The starting design is a 116-residue nanobody set against a largely helical surface of its target, phospholipase D from Pseudomonadota.

Target sequence: MIRIIGLAAALSVSCAAQAAPGVEVGFSPEGSARALVLQVIGEARRSIQVLAYAFQAQDVTEALVAAQRRGVEVRVVVDKDRNTGKASRAAMDFAVRNGVALRTNARFHLHHDKTIIVDVSTVQTGSFNFAPSAETKNSENVVVIREMPEVAARFLSHWQSRWSGGVPYRGQ

Starting nanobody: QLQLVESGGGLVQAGGSMRLSCAASGSIADNFMGWHRQAPGKQRELVAAIIGDWTYIDDSVKGRFTISRDNTKNTVYLQMNSLKVEDTAVYYCARLADESSPKFYWGQGTQVTVSS

Predicted structure:
């Protein structure tokens, strides 16, 4: 009974739980939106690109830093003016201090996206700002579009256009 | 309307090197461009991608393959070093279709065969 041996090698691959195409949805304040956002970040194996309006949530920022520490390449672009307060500065400083590449974008009236692109294949989007109020107070929706590379590529093109117009955040 | 023309495939001994080219009929600056491969009996898989100044290399080829582009020639390259028999596949260049349709335009593919 020796069918187990190949498993040791297979575990080194992002055995991303058999990444079948699919769509998941979550809501706040019930908790499933927050859970999906954190799950998508936690599953990342190669890359994360983030578009954000408010960037303040400690748990989201910690998950992004944990991904960076795993060797995932994390790049974040956020609205400039929405993120001048204490909570945002703390989150952005923590992220940058831990190797996350972060830029601010002032090119639009609001950089109002709330999107995470993972592994060139999976997109989380919806109404959920990366802020505590979106986790527990506001009515929010989150959609995760899994393992659809064409959709991820479309969002990644959008992300790149916002990233290229952003200004590196150095922190304090 | 967008055309992708791959070149550079062929037969190579294991341990060898090969460079694939993908010439696009239009601008590739700031656009998603990818190299995928499909081995016999396998699903097509993403090998490398480039958009703007960001590149992705799949773990199975990291350290051996690199992706680059020349925007003045609208050409994307895949440099493949230390080739293994497992790298034998048809290699396809992909570009994201127009903004309203989330699908890839594919090149015709170029065969890469690695002999031991």
């Amino acid at each position: 009974m020796i069918r187990i041996i190949g498993l040791a090698a297979a575990l080194s691959v992002s055995c991303a739980a058999q990444a079948a195409p699919g769509v998941e949805v979550g809501f706040s304040p019930e908790g499933s939106a927050r859970a999906l956002v954190l799950q998508v970040i936690g599953e990342a194996r190669r890359s994360i690109q983030v578009l954000a309006y408010a960037f303040q949530a400690q748990d989201v920022t910690e998950a992004l830093v944990a991904a960076q520490r795993r060797g995932v390449e994390v790049r974040v672009v956020v609205d400039k003016d929405r993120n001048t307060g204490k909570a945002s500065r703390a989150a952005m400083d923590f992220a940058v201090r831990n190797g996350v590449a972060l830029r601010t974008n002032a090119r639009f009236h609001l950089h109002h996206d709330k999107t995470i692109i993972v592994d060139v294949s999976t997109v989380q989007t919806g109404s959920f700002n990366f802020a505590p109020s979106a986790e527990t107070k506001n009515s929010e929706n989150v959609v995760v579009i899994r393992e659809m590379p064409e959709v991820a590529a479309r969002f990644l093109s959008h992300w790149q256009s916002r990233w290229s117009g952003g200004v590196p955040y150095r922190g304090q | 309307q967008l055309q992708l023309v791959e070149s550079g495939g062929g037969l190579v001994q294991a341990g060898g090197s090969m460079r694939l080219s993908c010439a696009a009929s239009g601008s590739i600056a700031d656009n998603f461009m990818g190299w995928h491969r499909q081995a016999p009996g396998k699903q097509r898989e993403l090998v490398a991608a480039i958009i703007g100044d960001w590149t992705y290399i799949d773990d199975s080829v990291k350290g051996r393959f690199t992706i680059s582009r020349d925007n003045t020639k609208n050409t994307v390259y895949l440099q493949m070093n230390s080739l293994k028999v497992e790298d034998t596949a048809v290699y396809y260049c992909a570009r994201l279709a127009d903004e309203s349709s989330p699908k890839f335009y594919w090149g015709q593919g170029t065969q890469v065969t690695v002999s031991s």

Every structure here, and every verdict on whether binding rises, falls or holds, is computed rather than measured. Residues are numbered sequentially along each chain, not by an antibody scheme.

The binder's CDR3 lies along a target helix, with Leu96, Pro102 and Phe104 together covering Pro149, Glu150, Val151, Ala153 and Arg154. The backbones of binder Ala97 and Glu99 hydrogen-bond to that arginine. Phe32 of CDR1 rests on target Val120, Ala153 and Leu156, and Ile51 of CDR2 continues along the helix. Also in CDR2, Trp54 reaches the target's strands, while Tyr56 meets its loop residues Arg46 and Val120. Framework Leu46 touches the same valine. This design is our first baseline, the best design so far, on which each mutant is built.

The first mutant combines Asp53Leu and Trp54His in CDR2 with Phe104Asn in CDR3, and computationally it binds less well than the baseline. His54 keeps the hydrogen bond to target Glu73 and touches Val120, but gives up the tryptophan's packing against Ser47, Gln49, Arg75 and Leu156. Asn104 only grazes target Glu150, Leu53 finds no steady partner, and the pose shifts. Losing large aromatic surfaces is a plausible cause, though no single edit can be blamed.

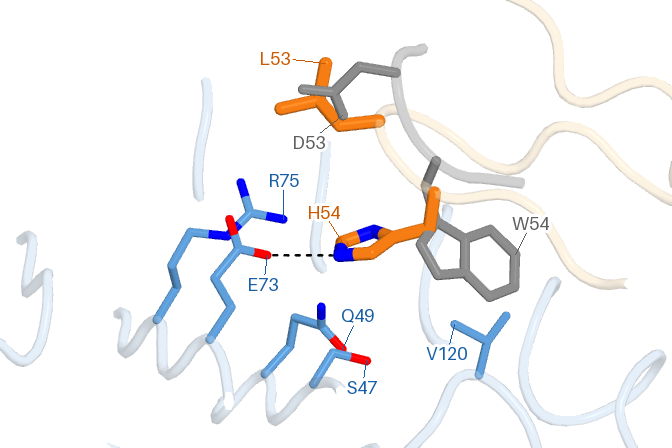
Trp54His and Asp53Leu near target Ser47, Gln49, Glu73, Arg75 and Val120, with the old binder laid onto the new pose, old side chains gray, new ones orange and target residues blue. Here and below, any dashes link polar atoms that lie close in one sampled model; the text goes by what most predictions agree on, which may be fewer bonds.

According to the structural model, Phe104Tyr in CDR3 decreases binding. The phenylalanine lies against target Pro149, Glu150 and Ala153, whereas the tyrosine merely brushes Glu150. The binder shifts, and its Phe32 and Leu46 both leave target Val120. Since the only addition is a hydroxyl, this spot seems to lack either room or a partner for a polar group.

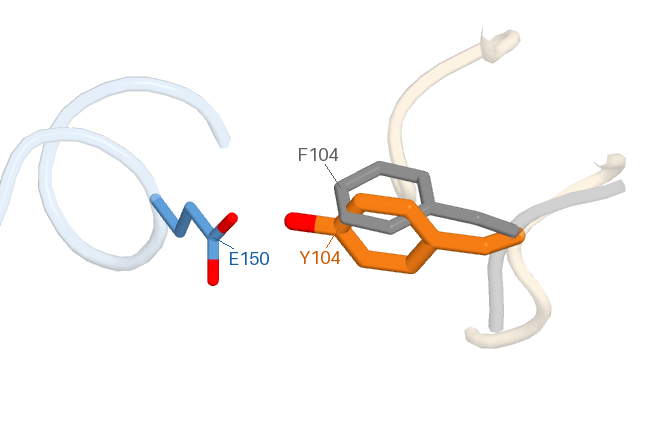
Phe104Tyr beside target Glu150, with the old binder laid onto the new pose.

After Trp54Thr in CDR2, predicted binding deteriorates sharply. The tryptophan spans target Ser47, Gln49, Arg75 and Leu156 and hydrogen-bonds to Glu73; with threonine, the binder cannot be placed reliably. A short, branched side chain probably cannot cover so broad a patch.

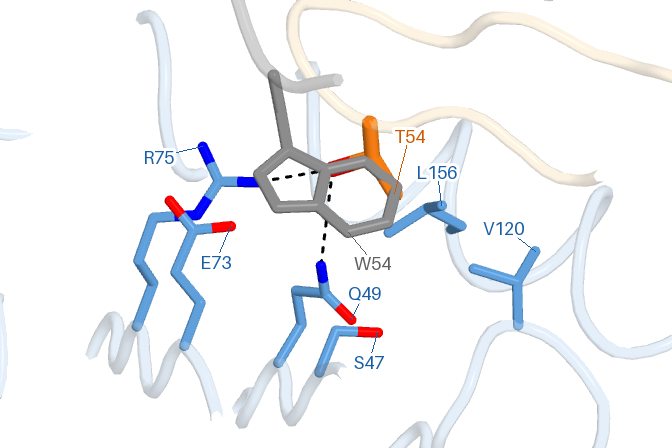
Trp54Thr with target Ser47, Gln49, Glu73, Arg75, Val120 and Leu156.

The next edit is Ala97Ser in CDR3, and the predicted outcome is an improvement. Serine keeps the backbone hydrogen bond to target Arg154, and the neighboring binder Leu96 gains contact with target Glu150. A small polar side chain may help settle the loop, although the contacts at position 97 itself do not explain the gain. Ser97 joins the baseline.

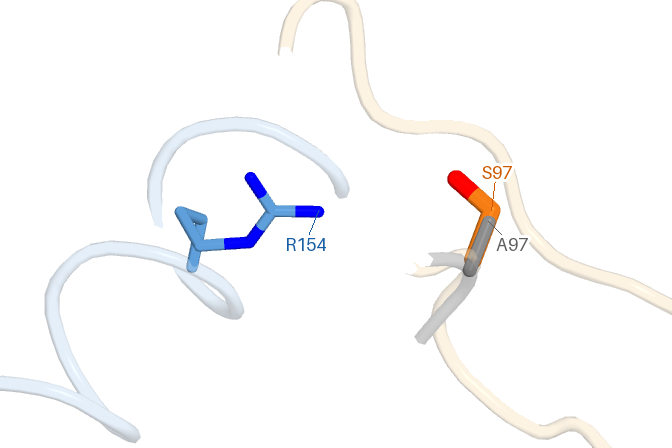
Ala97Ser beside target Arg154.

The computed effect of Phe32Trp, Gly52His and Glu99Trp, one in each CDR, is a large reduction in binding. In the baseline, Phe32 sits on target Val120 and Ala153, Gly52 skims Gln160, and the backbone of Glu99 bonds to Arg154. The mutant has no dependable bound arrangement. All three edits add bulk, so crowding is a reasonable guess, but we cannot say where.

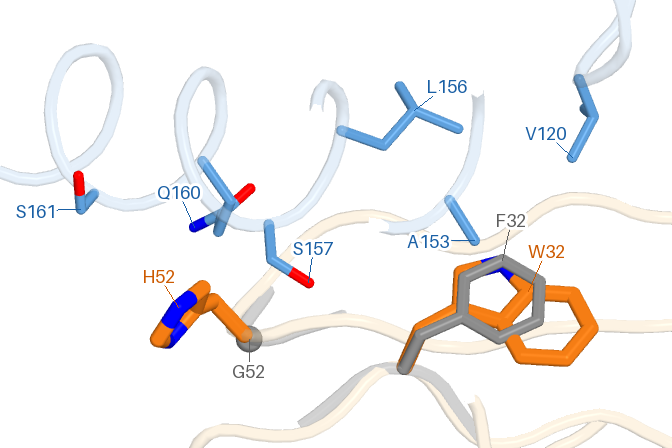
Phe32Trp and Gly52His laid onto the earlier pose, near target Val120, Ala153, Leu156, Ser157, Gln160 and Ser161.

For the binder carrying Asp30Arg, Ile51Thr and Phe104Asn, modelled association is strongly disfavored relative to the baseline. No convincing pose emerges. Asp30 in CDR1 has no steady contact to lose, but Ile51 covers target Leu156, Ser157 and Gln160, and Phe104 covers the start of that helix. Making both smaller and more polar probably removes important packing, though the edits are not separated here.

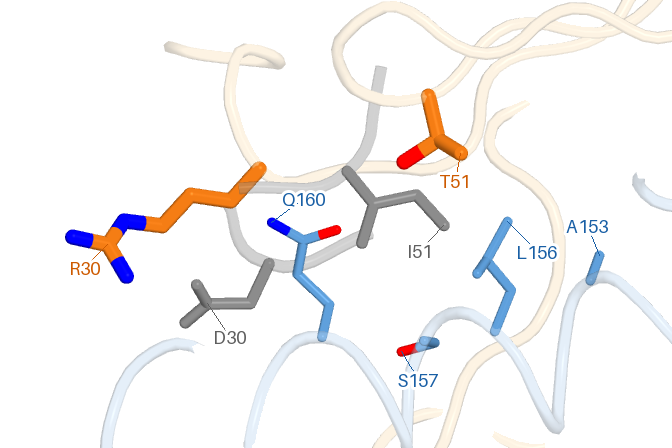
Ile51Thr and Asp30Arg with target Ala153, Leu156, Ser157 and Gln160.

Computationally, the mutant with Trp54Phe, Ser100Asp and Pro102Val binds better than the baseline. Phe54 cannot make the tryptophan's hydrogen bond to target Glu73, but it packs against that residue along with Ser47, Gln49, Arg75, Val120 and Leu156. In CDR3, Val102 keeps the proline's current contacts with target Glu150 and Arg154 and adds Val151, while position 100 stays at the fringe.

Elsewhere, binder Asp53 gains a salt bridge to target Arg75, while target Arg46 loses a hydrogen bond from binder Tyr56 and a salt bridge from Asp58. Better packing may outweigh those losses, but the credit belongs to the three edits together, and all are carried forward.

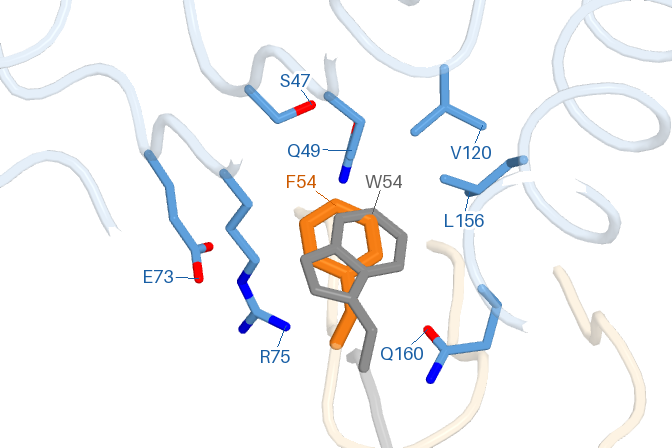
Trp54Phe among target Ser47, Gln49, Glu73, Arg75, Val120, Leu156 and Gln160.

In the model, Phe32Met in CDR1 greatly decreases binding. The phenylalanine occupies a nonpolar patch of target Val120, Ala153 and Leu156, and with methionine the binder finds no clear placement. Both side chains are hydrophobic, which suggests that the flat, rigid shape of the ring matters too.

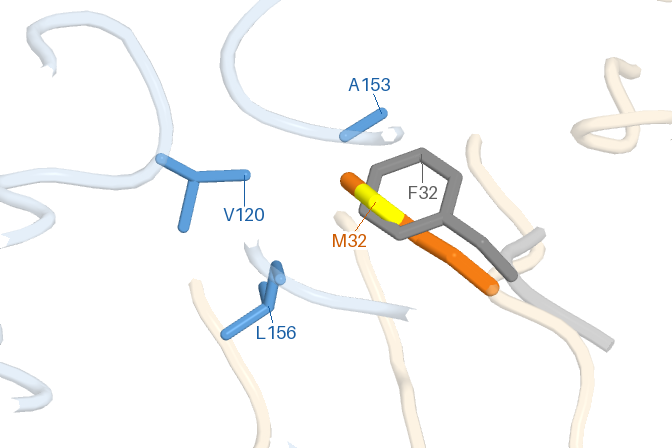
Phe32Met against target Val120, Ala153 and Leu156.

Predicted binding after Val102Thr in CDR3 deteriorates severely. Threonine has nearly the shape of valine, yet it trades the packing on target Glu150, Val151 and Arg154 for a backbone hydrogen bond to Arg154. Binder Ser97 and Asp-adjacent Glu99 lose their hydrogen bonds to that arginine. Replacing a methyl with a hydroxyl thus appears to unsettle the surrounding loop.

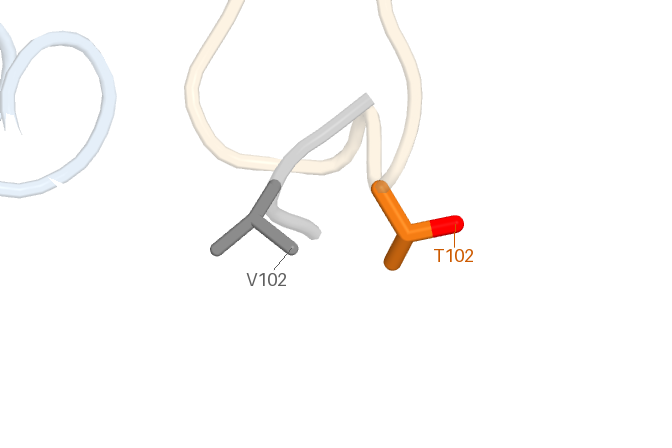
Val102Thr, with the old binder laid onto the new pose.

Now consider Ile57Tyr in CDR2, for which the computed outcome is a decline. The isoleucine's backbone hydrogen-bonds to target Arg46, while the tyrosine makes only glancing contact. Binder Asp59 gains a salt bridge to that arginine, apparently without making up the difference. Notice that a side-chain edit can cost a main-chain bond.

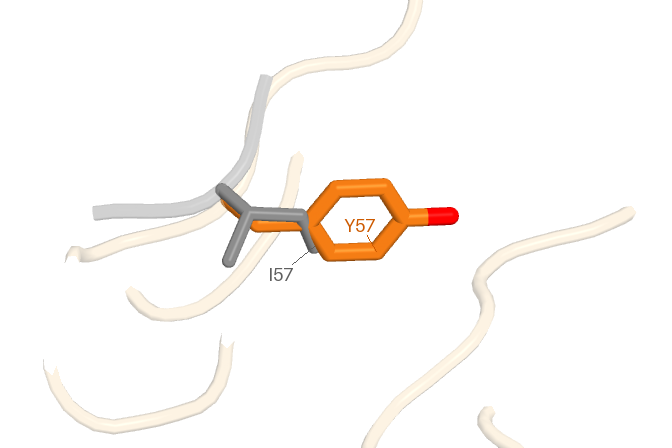
Ile57Tyr, with no target residue near enough to draw.

Judged against the baseline, the predicted effect of Val102Trp is a reduction in binding. The tryptophan leaves target Glu150 and Val151 to lie on Arg154 and Ser157, with a backbone bond to Arg154. As with threonine, binder Ser97 and Glu99 lose their bonds to the arginine. Together these mutants suggest that the loop sits best with a compact, nonpolar residue at 102.

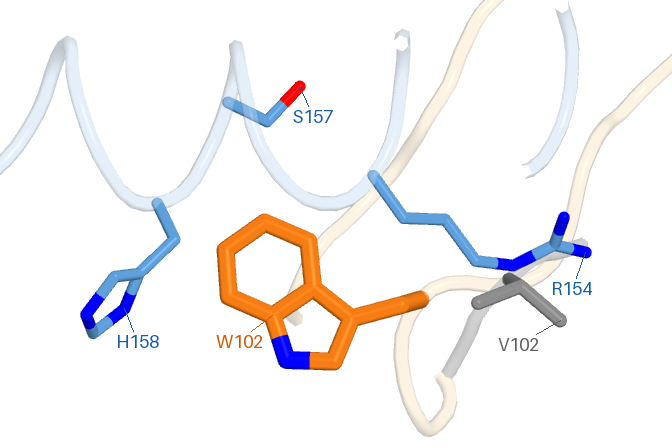
Val102Trp near target Arg154, Ser157 and His158, with the old binder laid onto the new pose.

With Tyr56Glu in CDR2, modelled association is heavily disfavored. Glutamate still touches target Arg46, Asp119 and Val120, and even adds a salt bridge to Arg46 and a hydrogen bond to Ser47. However, it brings a negative charge close to target Asp119, and binder Phe54 loses contact with target Glu73. Repulsion and the cost of stripping water from a carboxylate probably outweigh the new bonds.

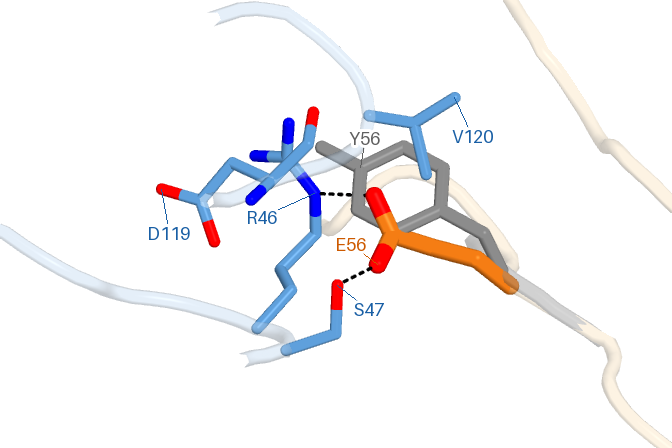
Tyr56Glu among target Arg46, Ser47, Asp119 and Val120.

The binder carrying Thr55Lys in CDR2 is computed to bind comparably to the baseline. Both side chains only skim target Glu73, and the lysine forms no salt bridge despite its opposite charge. The position seems peripheral, and the baseline keeps Thr55.

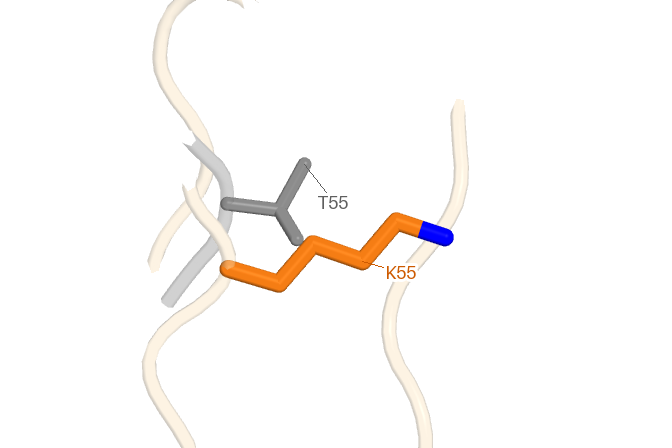
Thr55Lys, with no target residue near enough to draw.

According to the model, Ile51Gln in CDR2 decreases binding drastically. Isoleucine lies across target Leu156, Ser157 and Gln160, whereas the glutamine mutant has no reliable pose. Although serine and glutamine on the target are polar, the patch apparently calls for a hydrophobic partner, consistent with the earlier mutant containing Ile51Thr.

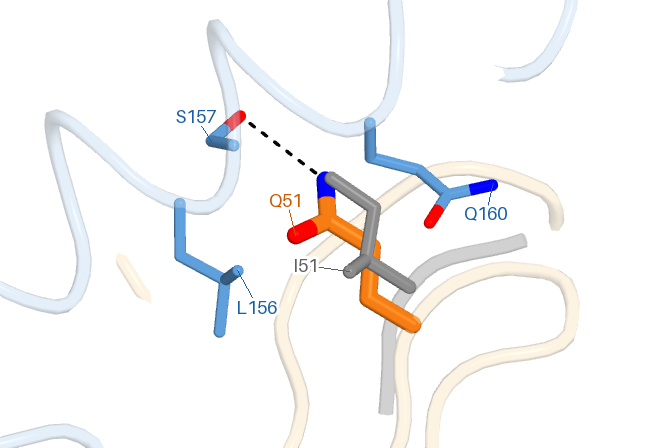
Ile51Gln against target Leu156, Ser157 and Gln160.

After Glu99Asp in CDR3, predicted binding improves. The charge is the same, the side chain is one methylene shorter, and the backbone hydrogen bond to target Arg154 persists. The contacts do not explain the gain, though aspartate often suits tight turns and might steady the loop. Asp99 enters the baseline.

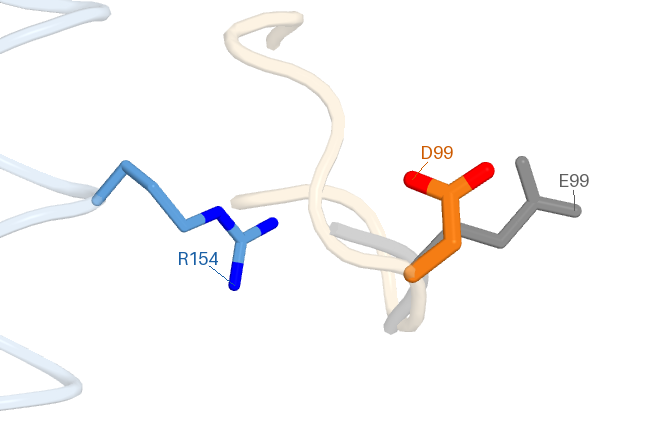
Glu99Asp beside target Arg154.

Another CDR3 edit is Leu96Glu, and the computed result is a steep decline. Leucine rests against target Ala153 and Arg154; with glutamate, no trustworthy complex is found. An acid beside an arginine looks attractive, but the leucine probably supplies nonpolar cover for the alanine and the arginine's hydrocarbon stem, which a carboxylate does poorly.

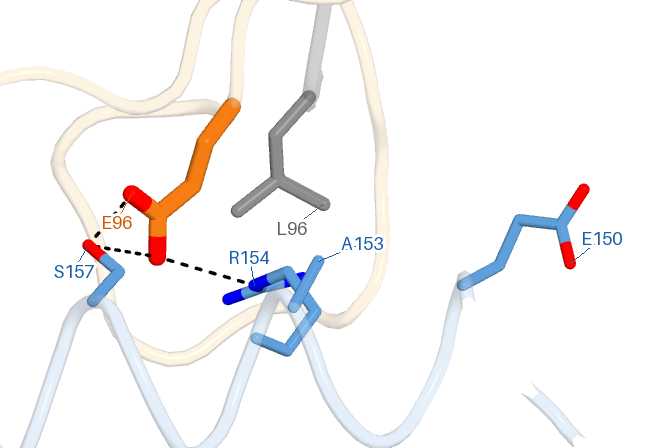
Leu96Glu with target Glu150, Ala153, Arg154 and Ser157.

The predicted effect of Phe54Gly, Tyr56Asn and Leu96Lys together is a large reduction in binding. These edits remove the ring on the target's strands, the ring on its Arg46, Asp119 and Val120, and the leucine on its helix. The binder has no settled placement, probably through lost packing, though the share of each edit is unknown.

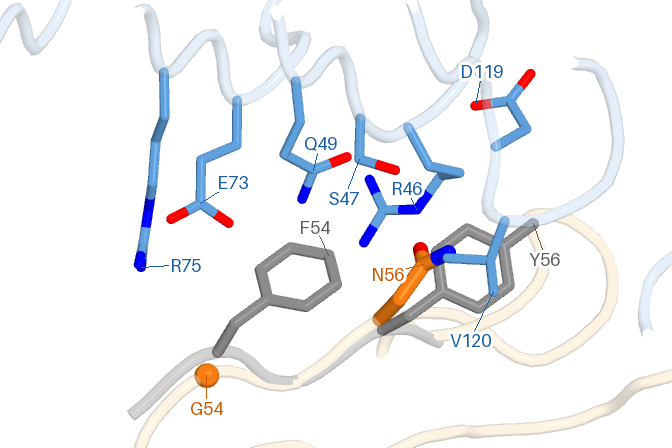
Phe54Gly and Tyr56Asn laid onto the earlier pose, near target Arg46, Ser47, Gln49, Glu73, Arg75, Asp119 and Val120.

The best design overall carries Trp54Phe, Ala97Ser, Glu99Asp, Ser100Asp and Pro102Val. It is predicted to bind far better than the start, and its interface is modelled with confidence.

Final nanobody: QLQLVESGGGLVQAGGSMRLSCAASGSIADNFMGWHRQAPGKQRELVAAIIGDFTYIDDSVKGRFTISRDNTKNTVYLQMNSLKVEDTAVYYCARLSDDDSVKFYWGQGTQVTVSS

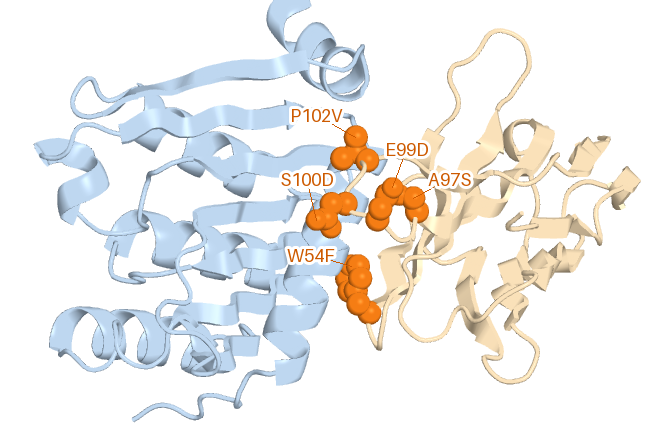
The whole final complex, with the target pale blue, the binder pale orange and side chains that differ from the start as orange spheres.

For this target, the predictions favor a binder with well-fitted nonpolar and aromatic side chains. Phe32 covers target Val120, Ala153 and Leu156, while Ile51, Leu96 and Phe104 line the helix. Position 54 does best with a hydrophobic aromatic ring over the strands, phenylalanine in the best design, and position 56 with tyrosine rather than an acid beside target Asp119. In CDR3, they favor a compact nonpolar residue such as valine at 102, serine at 97 and aspartate at 99, in a loop that holds target Arg154 through the backbones of residues 97, 99 and 101 and the Ser97 side chain.

The predictions argue against polar or charged replacements at binder positions 51, 96 and 104, giving up the ring at 32 or 54, and a hydroxyl or a bulky ring at 102. They also disfavor edits that disturb the existing backbone bonds to target Arg154 or Arg46, even when a new hydrogen bond or salt bridge appears in exchange.